# Substitutions in a minibinder against a phage tail protein

The target is a phage tail protein from Phascolarctobacterium.

Target sequence: MPTGTINFPSTIPAPNYPLGEELEDSTLRSTFEDGTVQTRQKFTRVRTTYSVEWGNMPDEHKQTLESFYKNDVKGGALAFNWTHPQSGVTKNVRFTEPPKMSLSVTKYWSVSISLQEV

Starting binder: SGPDDLPEPLEKMSEKELRKTDRKEMRNLRRQKAYYKLLGKKGKEVVRLADELIDLFKEFGKADKKEKKKIWKRIMRKLDKLVAEQIKVSQ

Here is the predicted structure of the unmutated complex.
Amino acid sequence: MPTGTINFPSTIPAPNYPLGEELEDSTLRSTFEDGTVQTRQKFTRVRTTYSVEWGNMPDEHKQTLESFYKNDVKGGALAFNWTHPQSGVTKNVRFTEPPKMSLSVTKYWSVSISLQEV
Amino acid sequence: SGPDDLPEPLEKMSEKELRKTDRKEMRNLRRQKAYYKLLGKKGKEVVRLADELIDLFKEFGKADKKEKKKIWKRIMRKLDKLVAEQIKVSQ
């Protein structure tokens, strides 16, 4: 592993919900005025996007995630290593959007992130 | 935002906000229970704690405001235990 490789914080526990997985749409579509759609392949590699959710994230872990997003990956600009919680396989990923964070109950957060393979 | 975004205390929440929280948390706990059941033996304690919390939230929804305050303390203690167990399972 290269020196300076960014890793998802190990102090943040595994998600509390099943992972969502979505394959990248690699189809170019042209829609004509008559409603006809033509398609062709856009990419030679189809990337997976992972939806990761916590329902009871302690405030300290929410703050760790927030800092990681802002400071370590520069607001989502930088890729990082993330270990798939079921397979144990490490993936190189990037945030597709900022983390969504909302208070659920006192001191516990509902958090969701979206990560795409680079 | 950080620590300054802590949730409003229970006493300051309207009845509408309390009902929303109650429904949302029960829904979330049922989703989590289903997930942890799939983990088998490893998730068994989380499932038990989730069931107890769902029951406490049902009591919370039926209680008047004075009783809601008492039940909320029980909810928070049990939720701390649930979170600790979820972290343990994550290891």
């Amino acid at each position: 592993m290269p020196t300076g490789t960014i890793n998802f914080p190990s102090t943040i526990p595994a998600p509390n919900y099943p992972l969502g997985e979505e394959l990248e749409d690699s189809t170019l579509r042209s829609t004509f005025e008559d409603g006809t759609v033509q398609t062709r392949q856009k990419f030679t590699r189809v990337r997976t996007t992972y939806s990761v959710e916590w329902g009871n994230m302690p405030d300290e872990h929410k703050q760790t995630l927030e800092s990681f997003y802002k400071n370590d990956v520069k607001g989502g600009a930088l890729a990082f290593n993330w270990t798939h919680p079921q397979s144990g396989v490490t993936k190189n990923v990037r945030f597709t959007e900022p983390p969504k964070m909302s208070l659920s109950v006192t001191k516990y957060w509902s958090v969701s992130i979206s990560l795409q393979e680079v | 935002s950080g620590p300054d975004d802590l949730p409003e205390p229970l006493e300051k929440m309207s009845e509408k906000e309390l009902r929303k929280t109650d429904r949302k948390e029960m829904r979330n706990l049922r989703r989590q229970k289903a997930y942890y059941k799939l983990l088998g033996k490893k998730g068994k304690e989380v499932v038990r704690l989730a069931d107890e919390l769902i029951d406490l939230f049902k009591e919370f929804g039926k209680a008047d405001k004075k009783e809601k305050k008492k039940i909320w303390k029980r909810i928070m203690r049990k939720l701390d235990k649930l979170v600790a167990e979820q972290i343990k399972v994550s290891q």

Every structure and outcome here is a computed prediction, not a laboratory measurement.

## Step 1: W72→L

Binder W72, in helix 4, rests against target V105. Carrying W72→L, the binder is predicted to bind about as well as the running best, here the starting design. Leucine only grazes target V105 and T106, which suggests that the large ring is dispensable. The substitution is not kept.

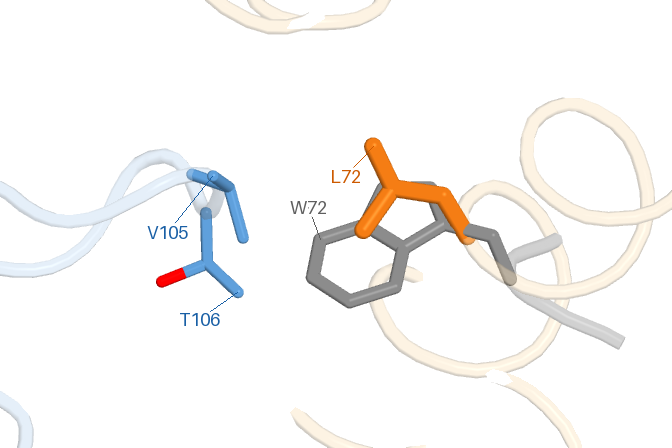
W72→L beside target V105 and T106, with the old side chain gray, the new one orange and target residues blue. These views use one predicted model apiece and draw its polar contacts as dashes; the discussion ignores those that don't recur across predictions.

## Step 2: Q86→M

Binder Q86, in helix 4, hydrogen-bonds to target N56. Predicted binding by the Q86→M variant trails far behind that of the running best. No reliable placement emerges, so its contacts cannot be read. A longer, nonpolar side chain may be a poor replacement for an amide at this polar spot.

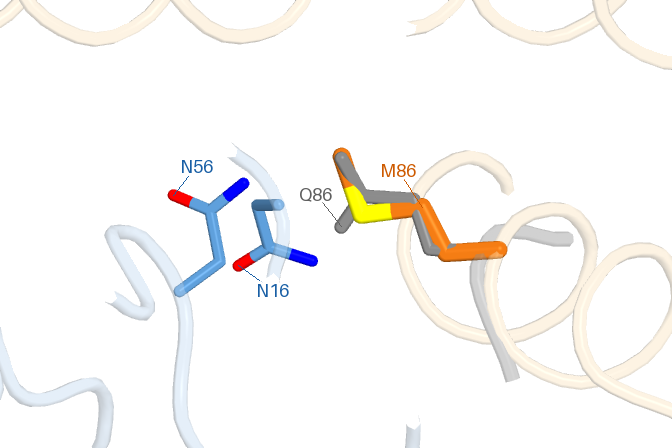
Q86→M near target N16 and N56, with the variant superimposed on the earlier design's pose.

## Step 3: P9→E

Binder P9, in helix 1, has no lasting contact with the target. P9→E is worth a look, because it improves predicted binding, and it joins the running best.

The glutamate only brushes target V105, but the binder shifts. Binder L10 now meets target V105, binder W72 meets target T106, and binder N28 replaces Q32 in hydrogen-bonding to target Y17. Binder E25 and M76 lose their packing against target V105 and K107, respectively. Proline constrains the backbone, so replacing it may let helix 1 settle differently.

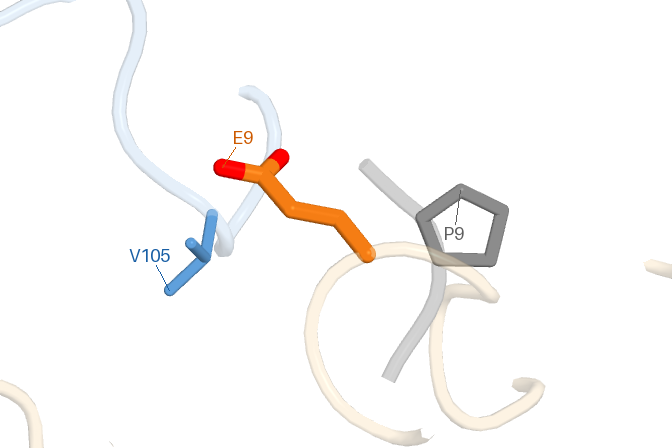
P9→E near target V105, with the earlier binder superimposed on the variant's pose.

## Step 4: L82→F

Binder L82, in helix 4, lightly touches target N56. In the L82→F variant, predicted recognition of the target is poorer. The ring makes the same faint contact, while binder Q86 and S90 lose their hydrogen bonds to target N56 and the target A14 backbone. The added bulk probably unsettles this end of the helix.

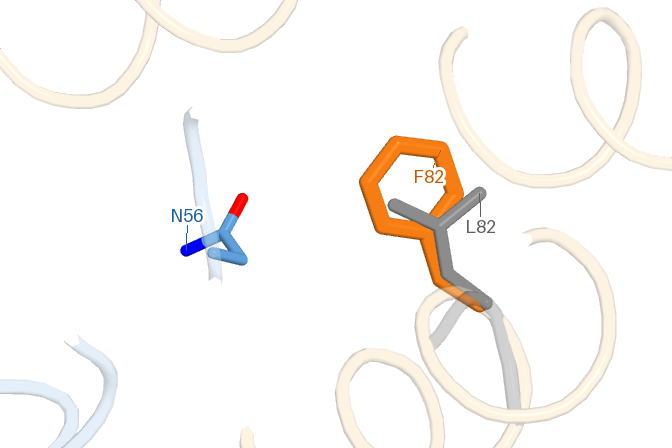
L82→F beside target N56.

## Step 5: D80→N

Binder D80, in helix 4, hydrogen-bonds to target Y108. Carrying D80→N, the binder is predicted to bind less well than the running best. Asparagine keeps that bond, so the lost charge may be what matters. Target K107, which forms a salt bridge with binder D80 in the starting design, could still favor an acid nearby.

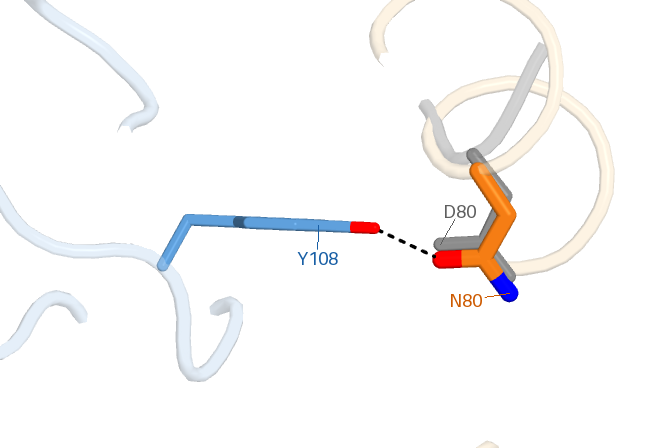
D80→N beside target Y108.

## Step 6: I87→G

Binder I87, in helix 4, lies against target P13 and H61. Computed binding by the I87→G variant falls far short of the running best. Glycine holds neither contact, and binder S90 loses its grip on target P13 and the A14 backbone. Removing the side chain likely costs both nonpolar contact and helix stability.

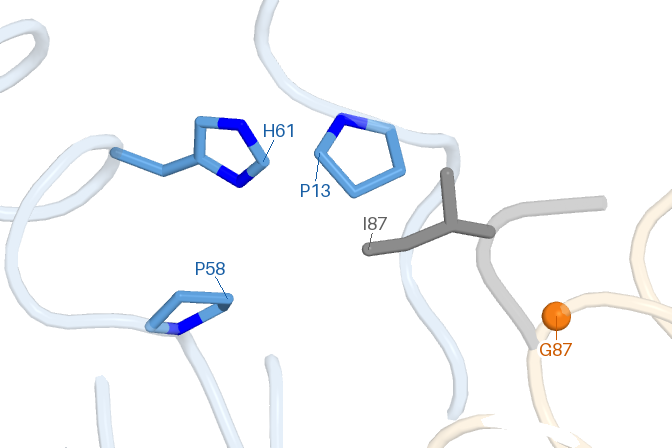
I87→G with target P13, P58 and H61.

## Step 7: Q32→V

Binder Q32, in helix 2, presses against target N16 and Y17 and hydrogen-bonds to target N56. Q32→V deserves attention, because it greatly impairs predicted binding. Valine scarcely reaches target N16 and N56, and binder V83 and Q86 also lose contacts with that N56. A short side chain that branches near the backbone seems unable to span the gap.

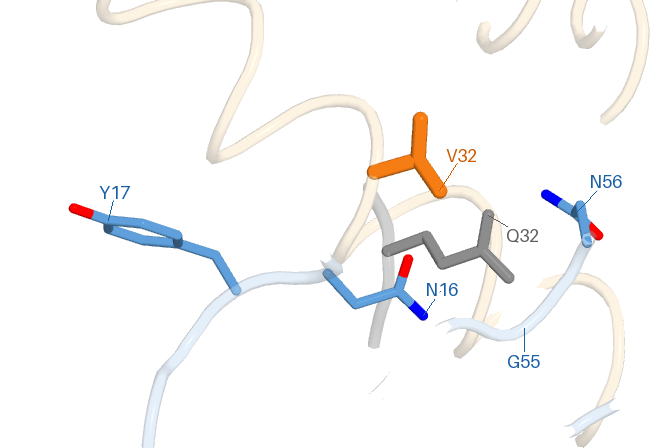
Q32→V with target N16, Y17, G55 and N56.

## Step 8: N28→F

Binder N28, in helix 2, sits against target Y17 and hydrogen-bonds to it. In the N28→F variant, modelled recognition is much poorer. Two aromatic rings might be expected to stack, but phenylalanine only skims the tyrosine. The site may lack room for a ring in a useful orientation.

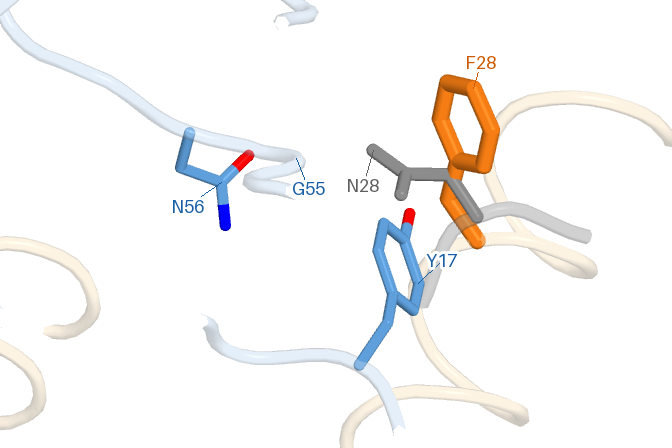
N28→F with target Y17, G55 and N56.

## Step 9: Q86→N

In the running best, binder Q86 hydrogen-bonds to target N16 and N56 and leans on the former. Carrying Q86→N, the binder is essentially unchanged in predicted binding, and glutamine stays. Asparagine makes only faint contact with target N16, and both hydrogen bonds disappear. Set beside methionine, this suggests that a modest, polar side chain matters more than those particular bonds.

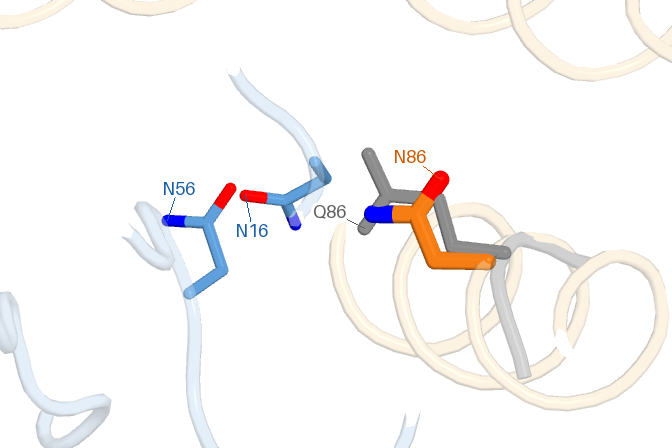
Q86→N beside target N16 and N56.

## Step 10: K37→A

Binder K37, in helix 2, makes no consistent target contact. Predicted binding by the K37→A variant resembles that of the running best, which keeps its lysine. Alanine also stays clear of the target, so this side chain probably contributes little to the interface.

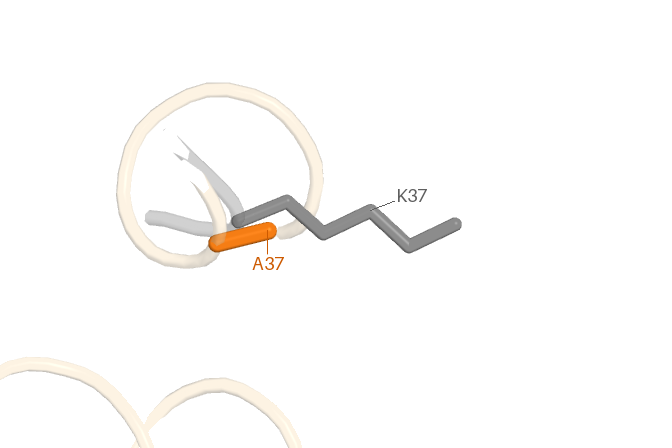
K37→A, with no target residue close enough to draw.

## Step 11: E25→I

Binder E25, in helix 2, hydrogen-bonds to target S104. E25→I merits a look, because it weakens predicted binding. Isoleucine cannot make that side-chain bond and finds no stable partner. Binder L10 and W72 also slip off target V105 and T106, respectively. Despite contacts gained elsewhere, losing the glutamate appears to loosen the hold on this stretch of the target.

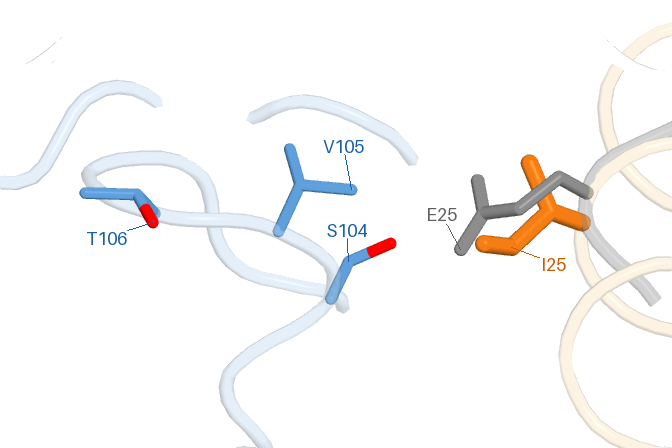
E25→I with target S104, V105 and T106.

## Step 12: V83→A

Binder V83, in helix 4, nestles among target N56, P58 and Y108. In the V83→A variant, predicted recognition is far poorer. Alanine reaches only target Y108, and binder Q32 moves its hydrogen bond from target N56 to the target G55 backbone. Valine's branches likely fill a space that alanine leaves partly empty.

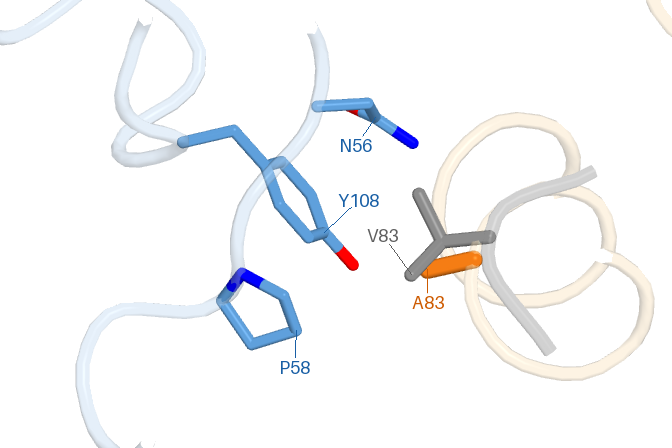
V83→A with target N56, P58 and Y108.

## Step 13: L10→A

Binder L10, in helix 1, covers target V105. Carrying L10→A, the binder is severely impaired in predicted binding relative to the running best. Alanine loses the contact, and a regained salt bridge between binder D80 and target K107 does not compensate. Burying the target's valine against a sizeable nonpolar partner appears important.

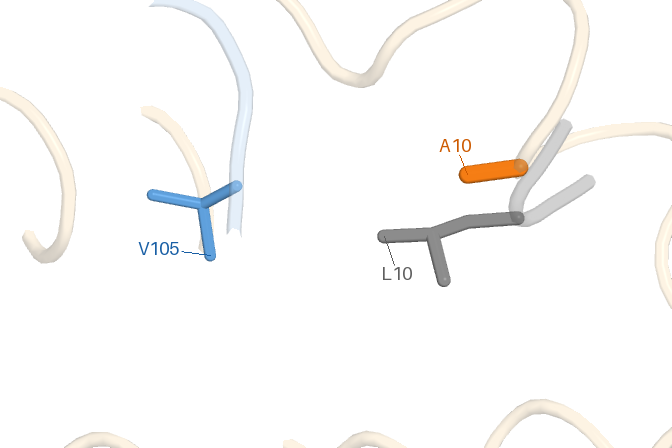
L10→A beside target V105.

## Step 14: I87→A

Binder I87, the helix 4 partner of target P13 and H61, now becomes alanine. Predicted binding by the I87→A variant trails that of the running best. Alanine just brushes target P13. The penalty is smaller than with glycine, plausibly because alanine favors a helix and retains a little nonpolar surface.

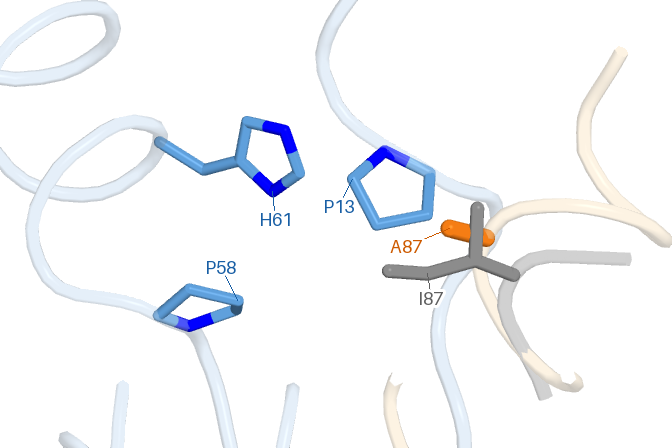
I87→A with target P13, P58 and H61.

## Step 15: Q32→M

Binder Q32 touches target N16 and Y17 and hydrogen-bonds to target N56. Q32→M is instructive, because it hardly moves predicted binding, and glutamine stays. Methionine lies against target Y17 and G55 without the hydrogen bond. Together with valine's result, this implies that length and flexibility count for more than the amide.

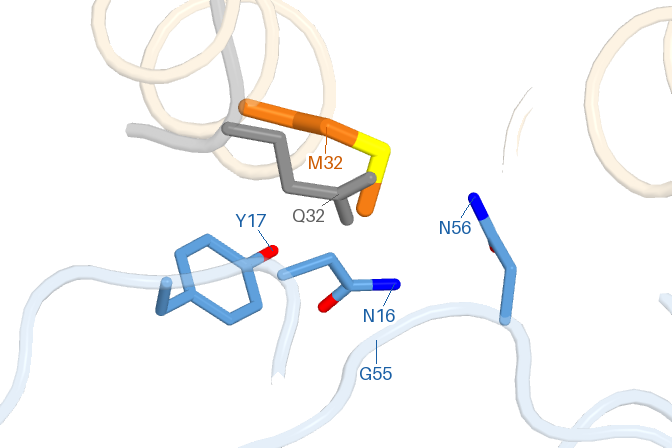
Q32→M with target N16, Y17, G55 and N56.

## Step 16: D22→L

Binder D22, in helix 2, has no persistent target contact. In the D22→L variant, predicted recognition is better, and the substitution joins P9→E in the running best.

Leucine does not engage the target either. Its binder neighbor T21 now meets target V105, and the hydrogen bond to target Y17 passes from binder N28 back to Q32. The effect may be indirect, perhaps through leucine's stronger helix preference, but the contacts alone do not explain it.

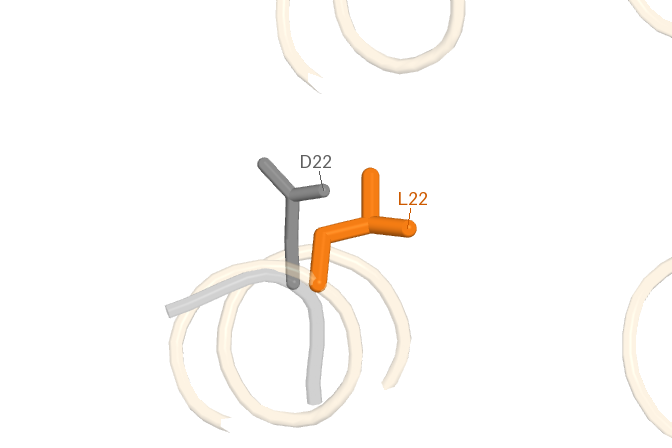
D22→L, with no target residue close enough to draw.

## Step 17: E25→K

Binder E25 now rests on target V105 as well as hydrogen-bonding to target S104. Carrying E25→K, the binder is predicted to bind more weakly than the running best. Lysine bonds to the target S104 backbone, and binder D4 and D80 gain salt bridges to target K107. However, binder L10 and T21 leave target V105, and binder W72 leaves target T106. The lost packing probably outweighs the new charge pairs.

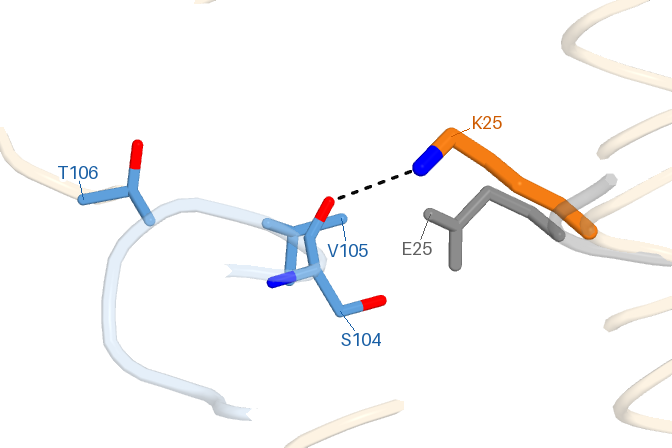
E25→K with target S104, V105 and T106.

## Step 18: E25→R

Binder E25, still in contact with target S104 and V105, becomes arginine. Computed binding by the E25→R variant lags behind that of the running best. Arginine also bonds to the target S104 backbone, with the same gains and losses as lysine. Every replacement tried here separates binder L10 from target V105, suggesting that glutamate helps preserve the surrounding fit.

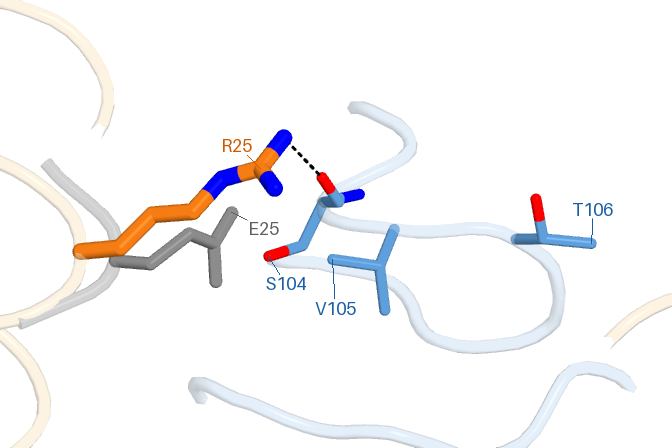
E25→R with target S104, V105 and T106.

## The final design

The overall best carries P9→E + D22→L and has a confidently modelled interface. It is predicted to bind far better than the starting design, although neither new side chain makes firm contact with the target.

Final binder: SGPDDLPEELEKMSEKELRKTLRKEMRNLRRQKAYYKLLGKKGKEVVRLADELIDLFKEFGKADKKEKKKIWKRIMRKLDKLVAEQIKVSQ

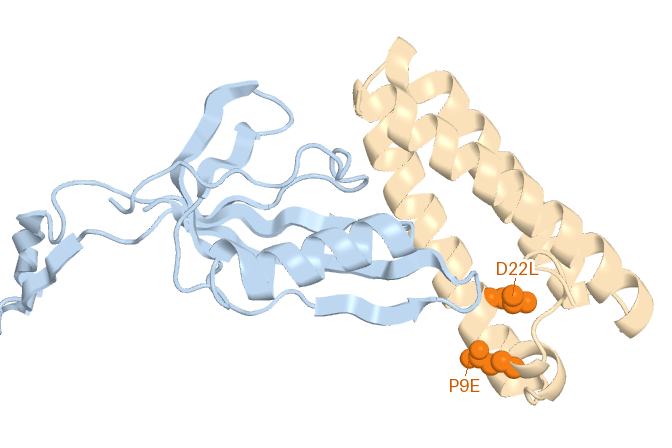
The whole final complex, with the target pale blue, the binder pale orange and the side chains from P9→E + D22→L as orange spheres.

## What this target wants from a binder

The predictions favor nonpolar side chains large enough to fill their sites: binder L10 against target V105, binder V83 among target N56, P58 and Y108, and binder I87 against target P13. They also favor glutamate at binder position 25, facing target S104, and aspartate at binder position 80, facing target Y108.

Around target N16, Y17 and N56, they favor a long, flexible side chain at binder position 32 and an amide at 86. Binder R31, Y35, Y36, M76, L79 and S90 also line the interface, but their preferences are untested.

The predictions argue against shrinking binder L10, V83 or I87, adding phenylalanine at 28 or 82, placing valine at 32 or methionine at 86, and removing the negative charge at 25 or 80.